A tyrosine, set beside a proline on a loop of riboflavin kinase, marked one edge of the site that a 92-residue minibinder was designed to cover. The rest comprised strands, helices rich in leucine and isoleucine, and further loops bearing charged side chains. Every structure and outcome described here was computed, and none was measured.

The target's sequence: MRHLPYFCRGQVVRGFGRGSKQLGIPTANFPEQVVDNLPADVSTGIYYGWASVGNGDVHKMVVSIGWNPYYKNTKKSMETHIMHTFKEDFYGEILNVAIVGYLRPEKNFDSLESLISAIQADIEEAKKRLDLPEHLKFKEDNFFQVPKNKIMNGH

The starting binder's sequence: QLEEKLFSAFRSLSEGGQERFLEDLIDFANNYDGDDDPFTREDVRKAIKSNDKDAVEDFLRRILKFLFRRPANFSFLSEIFDALDEAQREEQ

The two are predicted to dock like this:
Amino acid sequence: MRHLPYFCRGQVVRGFGRGSKQLGIPTANFPEQVVDNLPADVSTGIYYGWASVGNGDVHKMVVSIGWNPYYKNTKKSMETHIMHTFKEDFYGEILNVAIVGYLRPEKNFDSLESLISAIQADIEEAKKRLDLPEHLKFKEDNFFQVPKNKIMNGH
Amino acid sequence: QLEEKLFSAFRSLSEGGQERFLEDLIDFANNYDGDDDPFTREDVRKAIKSNDKDAVEDFLRRILKFLFRRPANFSFLSEIFDALDEAQREEQ
């Protein structure tokens, strides 16, 4: 993918959604402005990479880039699942994301179970690919090592 | 099975909770790219007022089938379960 690796940060506007927790795949969302900055030719689909919250440890992640139905599919959506169990919600913290790989396009599904099974398989495949040297190197990228401002440091 | 969990949770809602949940779901369906609104608030009221639990659940199945005919991602699924969770929380 010609735009990878892609780095972004933003204040989490919604941490672990209760619905996504019920699915076993808790997600975090960026502010609309961060999603709007995605290059226009970034394809929808399932991506993988690295994420951290604030100055915390860097974890494996998958991100779903799709179309937002509330905007009649004129705006993209971005849902990040960090492969780590956090003790508390991190709403308002800075989410730091490095997207390093593309896994697959969006698919049509005929059931909730088939959709969830596909996402769970994506997580397992992403874990394997992120251990490849070409992707693992980004875990230690300077992007994650720069001190991050707290939300109160907004001037 | 997630579908069974979804329907079990839906059945646990009051009539008002079921109505609110169905209204949220049709908002997702009607906001999908297209000119037509496949479902209306009146459709929800008719299903609820029927007092036929099978008819209400069949209506829910129709909405879900419509939503899953389209490319899906975490956002759609997450929003469905967020709406269900919100309806459950409001009844407590």
């Amino acid at each position: 993918m010609r735009h990878l690796p892609y780095f972004c940060r933003g204040q989490v506007v919604r941490g672990f959604g209760r619905g996504s927790k019920q699915l076993g795949i808790p997600t975090a969302n960026f502010p609309e402005q961060v999603v709007d900055n995605l290059p226009a030719d970034v394809s929808t689909g399932i991506y993988y990479g690295w994420a951290s919250v604030g100055n915390g440890d860097v974890h494996k992640m998958v991100v779903s880039i799709g179309w937002n139905p509330y905007y009649k599919n004129t705006k993209k959506s971005m849902e990040t699942h960090i492969m780590h169990t956090f003790k508390e919600d991190f709403y308002g913290e800075i989410l730091n994301v490095a997207i390093v790989g593309y896994l697959r396009p969006e698919k049509n599904f005929d059931s909730l179970e088939s959709l969830i099974s596909a996402i769970q398989a994506d997580i397992e495949e992403a874990k394997k690919r992120l251990d490849l040297p070409e992707h693992l190197k980004f875990k230690e990228d300077n992007f994650f090592q720069v001190p991050k401002n707290k939300i109160m440091n907004g001037h | 099975q997630l579908e069974e969990k979804l329907f079990s949770a839906f059945r646990s809602l009051s009539e008002g909770g079921q109505e609110r949940f169905l209204e949220d779901l049709i908002d997702f369906a009607n906001n999908y790219d297209g000119d037509d609104d496949p479902f209306t608030r009146e459709d929800v009221r008719k299903a609820i007022k029927s007092n036929d639990k099978d008819a209400v659940e069949d209506f829910l199945r129709r909405i879900l089938k419509f939503l899953f005919r389209r490319p899906a991602n975490f956002s759609f699924l997450s929003e469905i379960f967020d709406a269900l969770d919100e309806a459950q929380r409001e009844e407590q």

The binder's fifth helix supplied many of the initial contacts, with Phe74, Leu77 and Phe81 lying against largely nonpolar parts of the target. Its first helix met the target's Leu112 and Ile116, and its second met Pro69 and Tyr70. Each mutant was built on, and compared with, the best design so far, called the incumbent.

The Ser75Ala mutant was predicted to bind more avidly than the starting design, and became the incumbent. On the fifth helix, the serine had hydrogen-bonded to the target's Ser77, whereas alanine only grazed the target's Glu79. The binder's Phe74 also gained contact with the target's Thr27. The hydrogen bond was evidently dispensable, perhaps because it scarcely repaid the cost of stripping water from a hydroxyl.

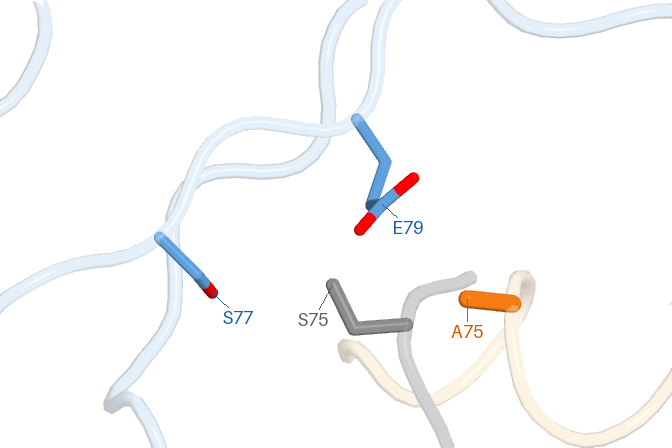
Ser75Ala near the target's Ser77 and Glu79, with the old side chain gray, the new one orange and target residues blue. These views use one predicted model apiece and draw its polar contacts as dashes; some don't hold up in repeat predictions, and the text doesn't count them.

With Phe81Trp, predicted affinity slipped, and phenylalanine stayed. Its ring, farther along the same helix, had rested on the target's Gly19 and Leu23. Tryptophan could not be placed with confidence, so crowding by the larger ring was only a possibility.

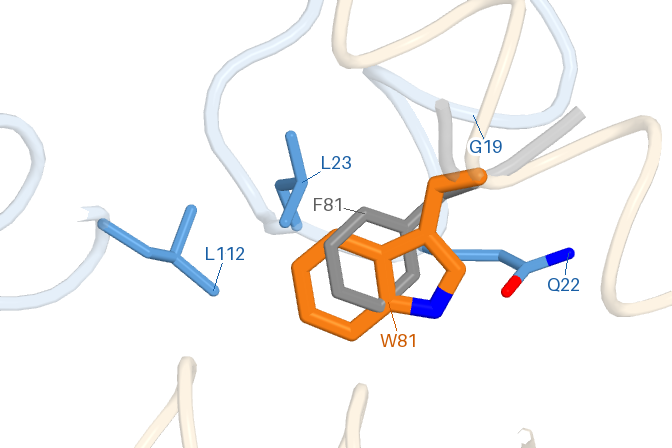
Phe81Trp, laid onto the earlier pose, with the target's Gly19, Gln22, Leu23 and Leu112.

Judged against the incumbent, the Phe81Leu mutant's modelled hold was looser, and it was dropped. Leucine kept the target's Leu23 but exchanged Gly19 for Ser20. Since both a larger and a smaller side chain had fallen short, this spot seemed to favor phenylalanine's size and flat shape.

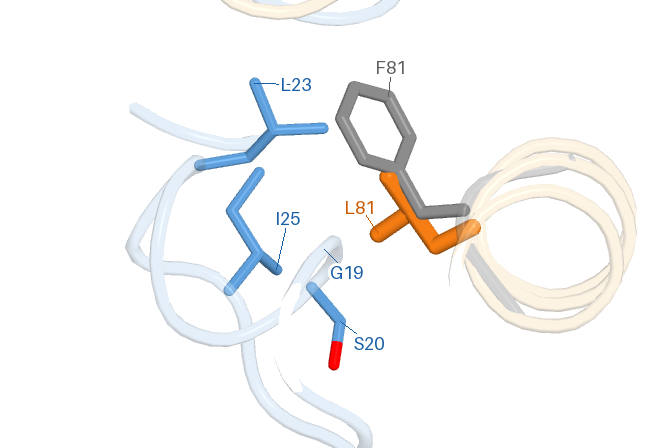
Phe81Leu, with the old binder laid onto the new pose, beside the target's Gly19, Ser20, Leu23 and Ile25.

The combined effect of Arg69Ala, Glu79Asp and Asp82Asn on predicted binding was negative, and none was kept. Arg69, on the fourth helix, had brushed the target's Asn108. On the fifth, the binder's Glu79 had grazed the target's Arg14, and Asp82 had hydrogen-bonded to the backbone of Gly19. No replacement had a reliable position, and the loss could not be assigned to any one of them.

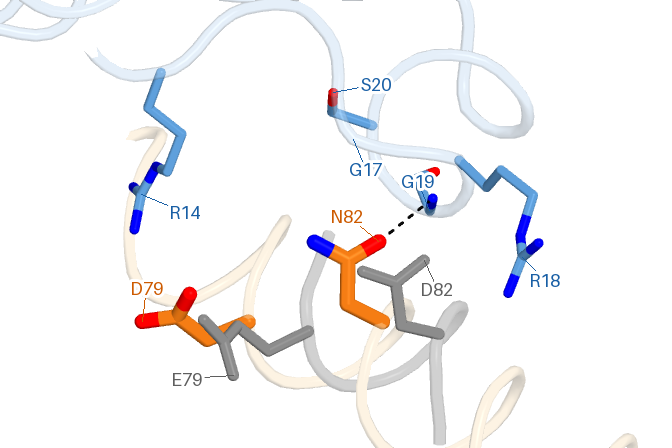
Asp82Asn and Glu79Asp near the target's Arg14, Gly17, Arg18, Gly19 and Ser20.

The expected effect of Phe76Thr on affinity was beneficial, and the mutation was carried forward. This fifth-helix phenylalanine had made only glancing contact with the target's Pro69, while threonine packed against Leu115. The binder's Phe68 and Arg69 also gained backbone hydrogen bonds, to the target's Phe109 and Asn108 respectively. Removing an underused ring may have let the binder settle closer to that loop.

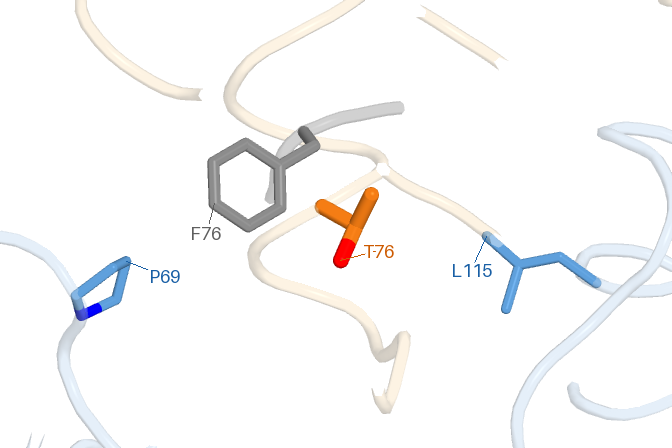
Phe76Thr with the target's Pro69 and Leu115.

The mutant carrying Gln1Asn and Phe81Ile was predicted to bind less avidly than the incumbent, and was set aside. At the binder's N-terminus, a backbone hydrogen bond to the target's Glu113 disappeared. Isoleucine kept the target's Gly19 and Leu23 but traded Leu112 for Ser20, and the binder's Ala72, Phe74 and Leu77 each lost a nonpolar contact. The result fitted a preference for Phe81, although neither mutation was isolated.

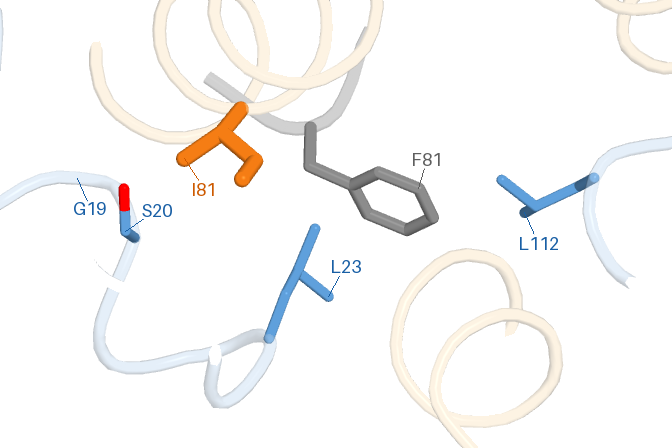
Phe81Ile among the target's Gly19, Ser20, Leu23 and Leu112.

With Gln1Arg, computed affinity was preserved, and the incumbent stood. A salt bridge to the target's Glu113 replaced the backbone hydrogen bond. Charge pairs at a flexible chain end often add little, since water competes for both partners.

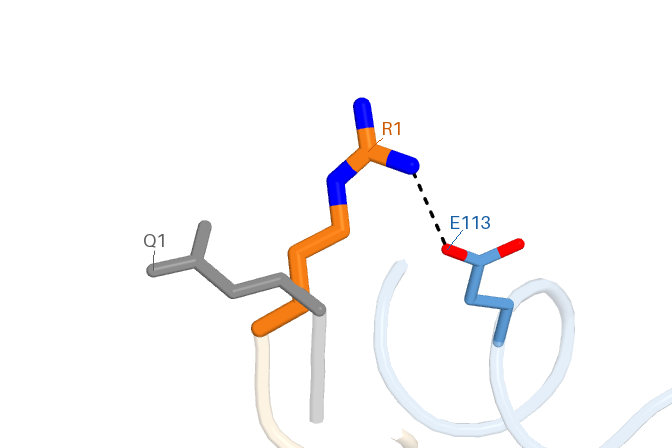
Gln1Arg, with the old binder laid onto the new pose, beside the target's Glu113.

The Phe74Leu mutant's predicted hold was firmer, making it the new incumbent. Leucine, at the start of the fifth helix, gave up the target's Ile25 and Val62 but kept Thr27, Ser64, Glu79, His81 and Ile119. It added a backbone hydrogen bond with Ser64, while the binder's Ser78 gained a hydrogen bond to the target's Glu79. A smaller side chain may have seated the helix better against these strands, even though it touched less of the target.

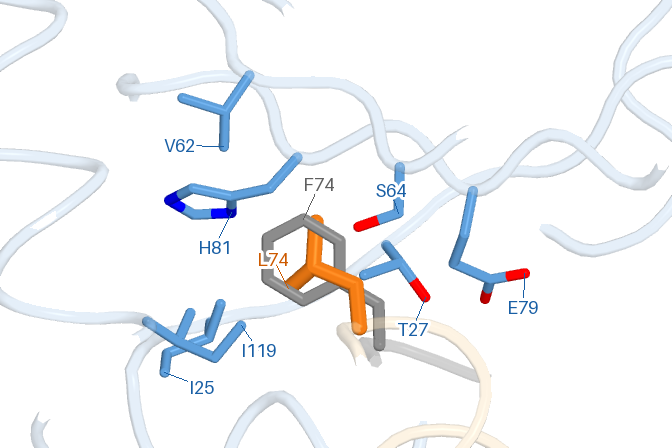
Phe74Leu among the target's Ile25, Thr27, Val62, Ser64, Glu79, His81 and Ile119.

The effect of Ser78Ile on modelled binding was negative, so serine remained. One turn beyond Leu74, its hydroxyl had hydrogen-bonded to the target's Thr27 and Glu79. Isoleucine merely leaned on Thr27, and Leu74 lost its backbone bond with the target's Ser64. A bulky nonpolar group probably both deprived these polar residues of a partner and displaced the helix.

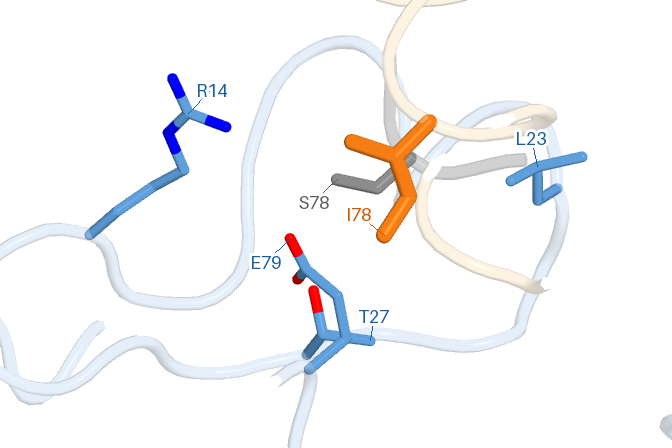
Ser78Ile near the target's Arg14, Leu23, Thr27 and Glu79.

For Leu6Ile, the expected effect on affinity was detrimental, and the mutant was discarded. Both side chains packed against the target's Leu112 from the first helix, but the binder's Glu3 lost its backbone hydrogen bond to the target's Glu113. Isoleucine branches close to the backbone, which may have nudged the helix out of position.

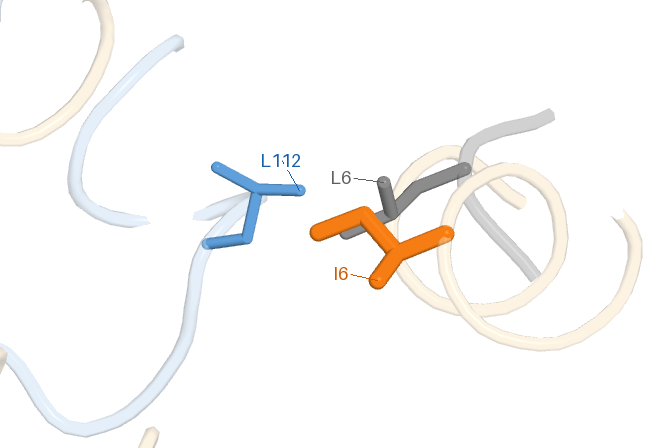
Leu6Ile against the target's Leu112.

The Asp82Leu mutant was expected to bind about as well as the incumbent, and did not replace it. Leucine abandoned the hydrogen bond to the backbone of the target's Gly19 and lay against Arg14, which also formed a salt bridge with the binder's Glu79. These gains plausibly offset the loss.

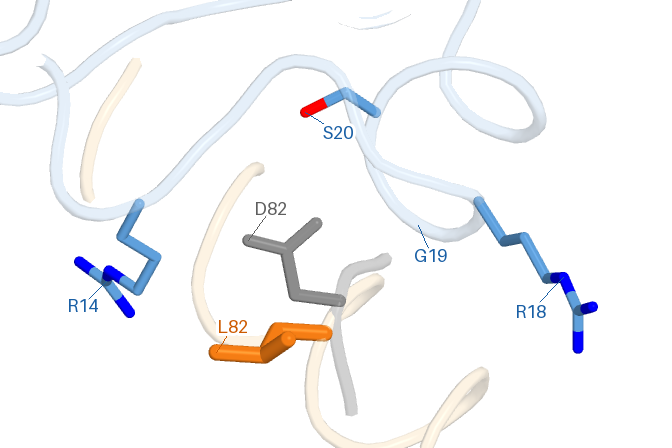
Asp82Leu near the target's Arg14, Arg18, Gly19 and Ser20.

When Asn31Ala, Ala75Phe and Asp85Glu were made together, predicted affinity climbed, and all three were kept. On the second helix, Ala31 touched the target's Pro69 and Tyr70, as asparagine had. Position 75 left the target's Glu79 and spread its new ring over Pro69, Tyr70 and Ser77. Late in the fifth helix, Glu85 hydrogen-bonded to the backbone of the target's Gly19, where the shorter aspartate had only made contact. Aromatic rings pack well on proline and tyrosine, but no mutant separated the three contributions.

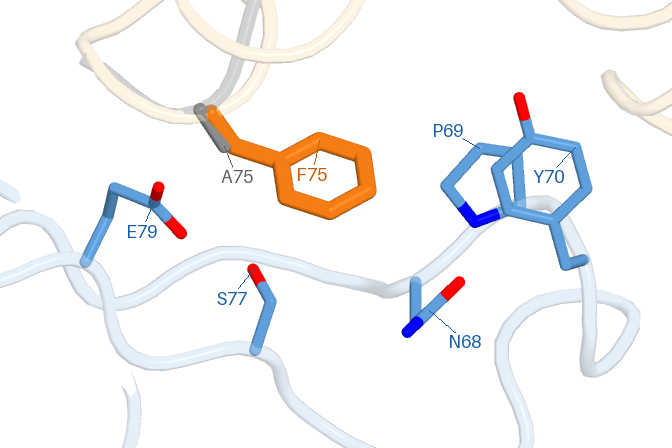
Ala75Phe with the target's Asn68, Pro69, Tyr70, Ser77 and Glu79.

With Leu2Pro and Pro71Arg, the modelled hold was firmer than the incumbent's, and the pair was adopted. Proline, which is well tolerated in a helix's first turn, kept leucine's contact with the target's Ile116 and exchanged Leu23 for Leu112 and Glu113. In the loop before the fifth helix, Arg71 still touched the target's Glu106 and added a backbone hydrogen bond with Asn108, although the binder's Asn73 lost its bond to Glu106. Either mutation, or both, could have supplied the gain.

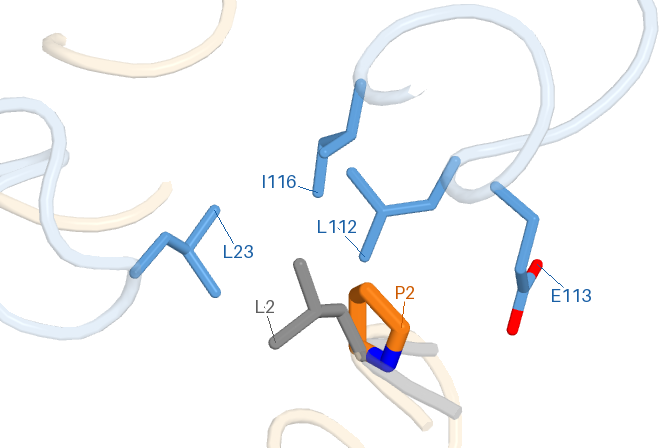
Leu2Pro among the target's Leu23, Leu112, Glu113 and Ile116.

The effect of Leu6Phe on predicted binding was neutral, and leucine was retained. The ring met the target's Leu112 just as leucine had, while the binder's Pro2 lost touch with that residue. Taken with the isoleucine result, this suggested that branching near the backbone mattered more here than size.

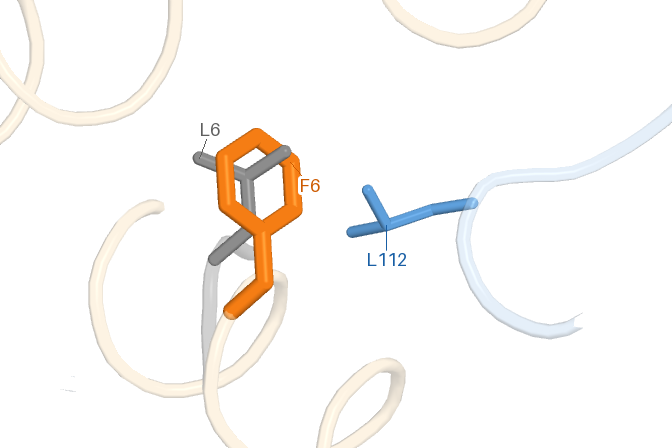
Leu6Phe against the target's Leu112.

No effect on affinity was expected from Arg89Tyr, which was not carried forward. Near the end of the fifth helix, neither side chain made lasting contact with the target, which probably explained the indifference.

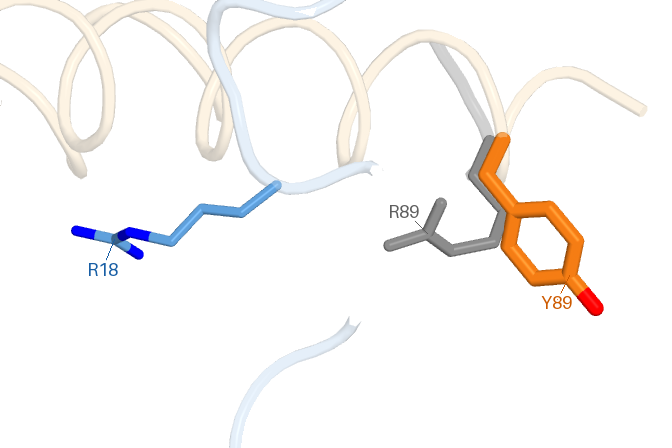
Arg89Tyr and the target's Arg18.

The Arg69Gln mutant was predicted to bind about as well as the incumbent, which stayed in place. Arginine had formed a salt bridge with the target's Asp110, whereas glutamine only skimmed Asn108 and Phe109. That charge pair apparently contributed little.

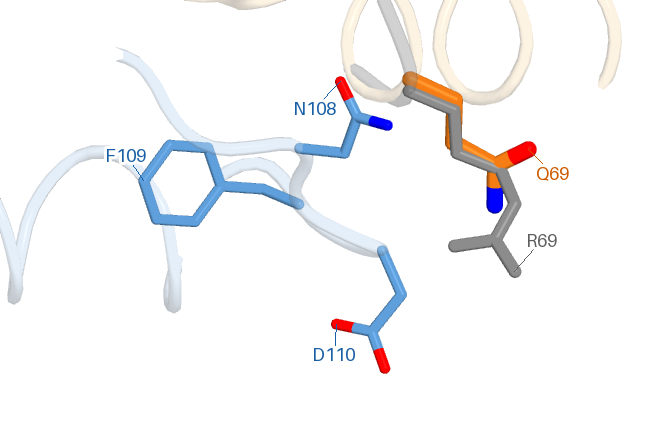
Arg69Gln near the target's Asn108, Phe109 and Asp110.

With Ala72Gly, computed affinity slipped, and alanine was kept. In the binder's loop, alanine had packed against the target's Leu115 and shared a backbone hydrogen bond with Lys107. Glycine made only faint contacts, and the neighboring Arg71 let go of the target's Glu106 and Asn108. New hydrogen bonds formed nearby, but seemingly could not compensate for the missing methyl group and a more flexible backbone.

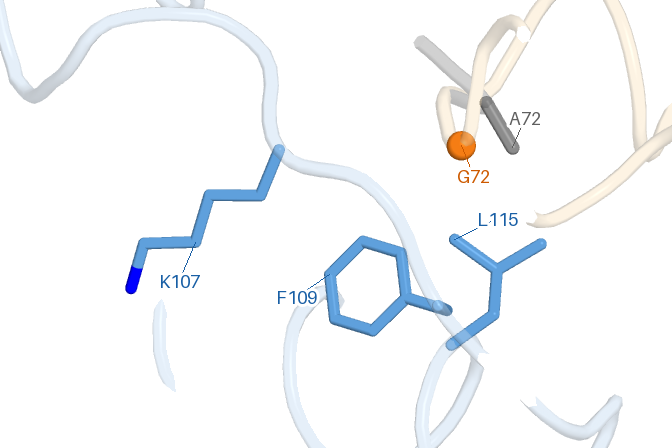
Ala72Gly with the target's Lys107, Phe109 and Leu115.

The Glu86Asp mutant's predicted hold was neither firmer nor looser, leaving the incumbent unchanged. Late in the fifth helix, glutamate had lacked a steady partner, while aspartate formed a salt bridge with the target's Arg18. Once again, a peripheral charge pair seemed to be worth little.

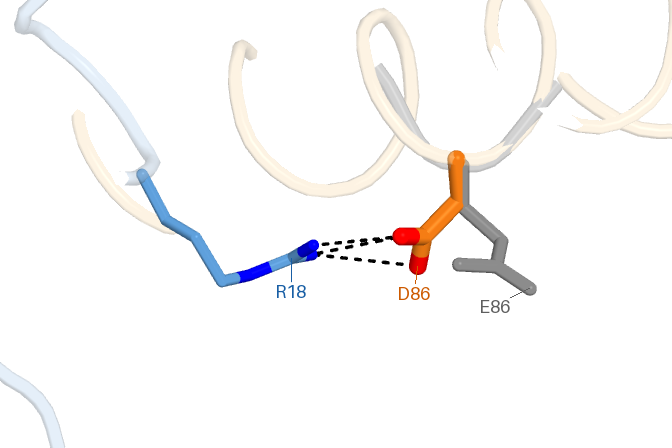
Glu86Asp beside the target's Arg18.

The best design overall carried Leu2Pro, Asn31Ala, Pro71Arg, Phe74Leu, Ser75Phe (by way of alanine), Phe76Thr and Asp85Glu. It was predicted to bind far better than the starting design, and its interface was modelled with confidence.

Its sequence: QPEEKLFSAFRSLSEGGQERFLEDLIDFANAYDGDDDPFTREDVRKAIKSNDKDAVEDFLRRILKFLFRRRANLFTLSEIFDALEEAQREEQ

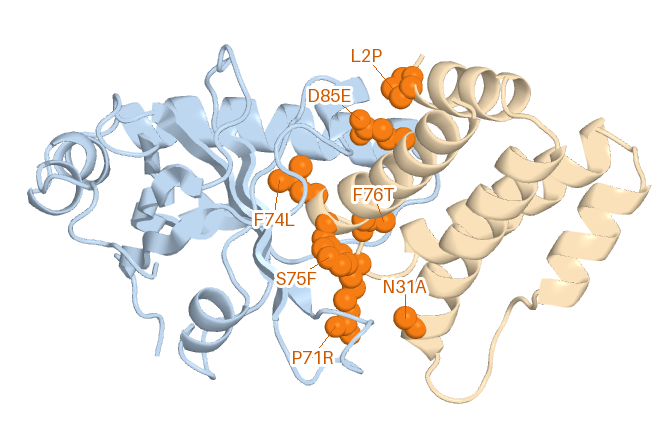
The final complex, with the target pale blue, the binder pale orange and side chains that differ from the start shown as orange spheres.

The predictions favored a binder that fitted this target closely around its fifth helix and the preceding loop. They preferred Leu74 against the target's Ser64 and Ile119, Phe81 over Gly19 and Leu23, and a small hydrogen-bonding side chain at position 78 facing the target's Glu79. Ala72 suited the space beside the target's Leu115, and threonine outdid phenylalanine at position 76. Leucine or phenylalanine served at position 6 against the target's Leu112. The binder's Phe68 and Leu77 lay on the target's nonpolar helical face throughout, but were never varied. Phe75 against the target's Pro69 and Tyr70 was favored only as part of a group, as were Pro2, Ala31, Arg71 and Glu85.

The predictions argued against tryptophan or aliphatic replacements at binder position 81, isoleucine at 6 or 78, and glycine at 72. They gave little reward for salt bridges to the target's Arg18, Asp110 or Glu113, favoring instead well-sized side chains and backbone hydrogen bonds with its Ser64 and the loop from Lys107 to Phe109.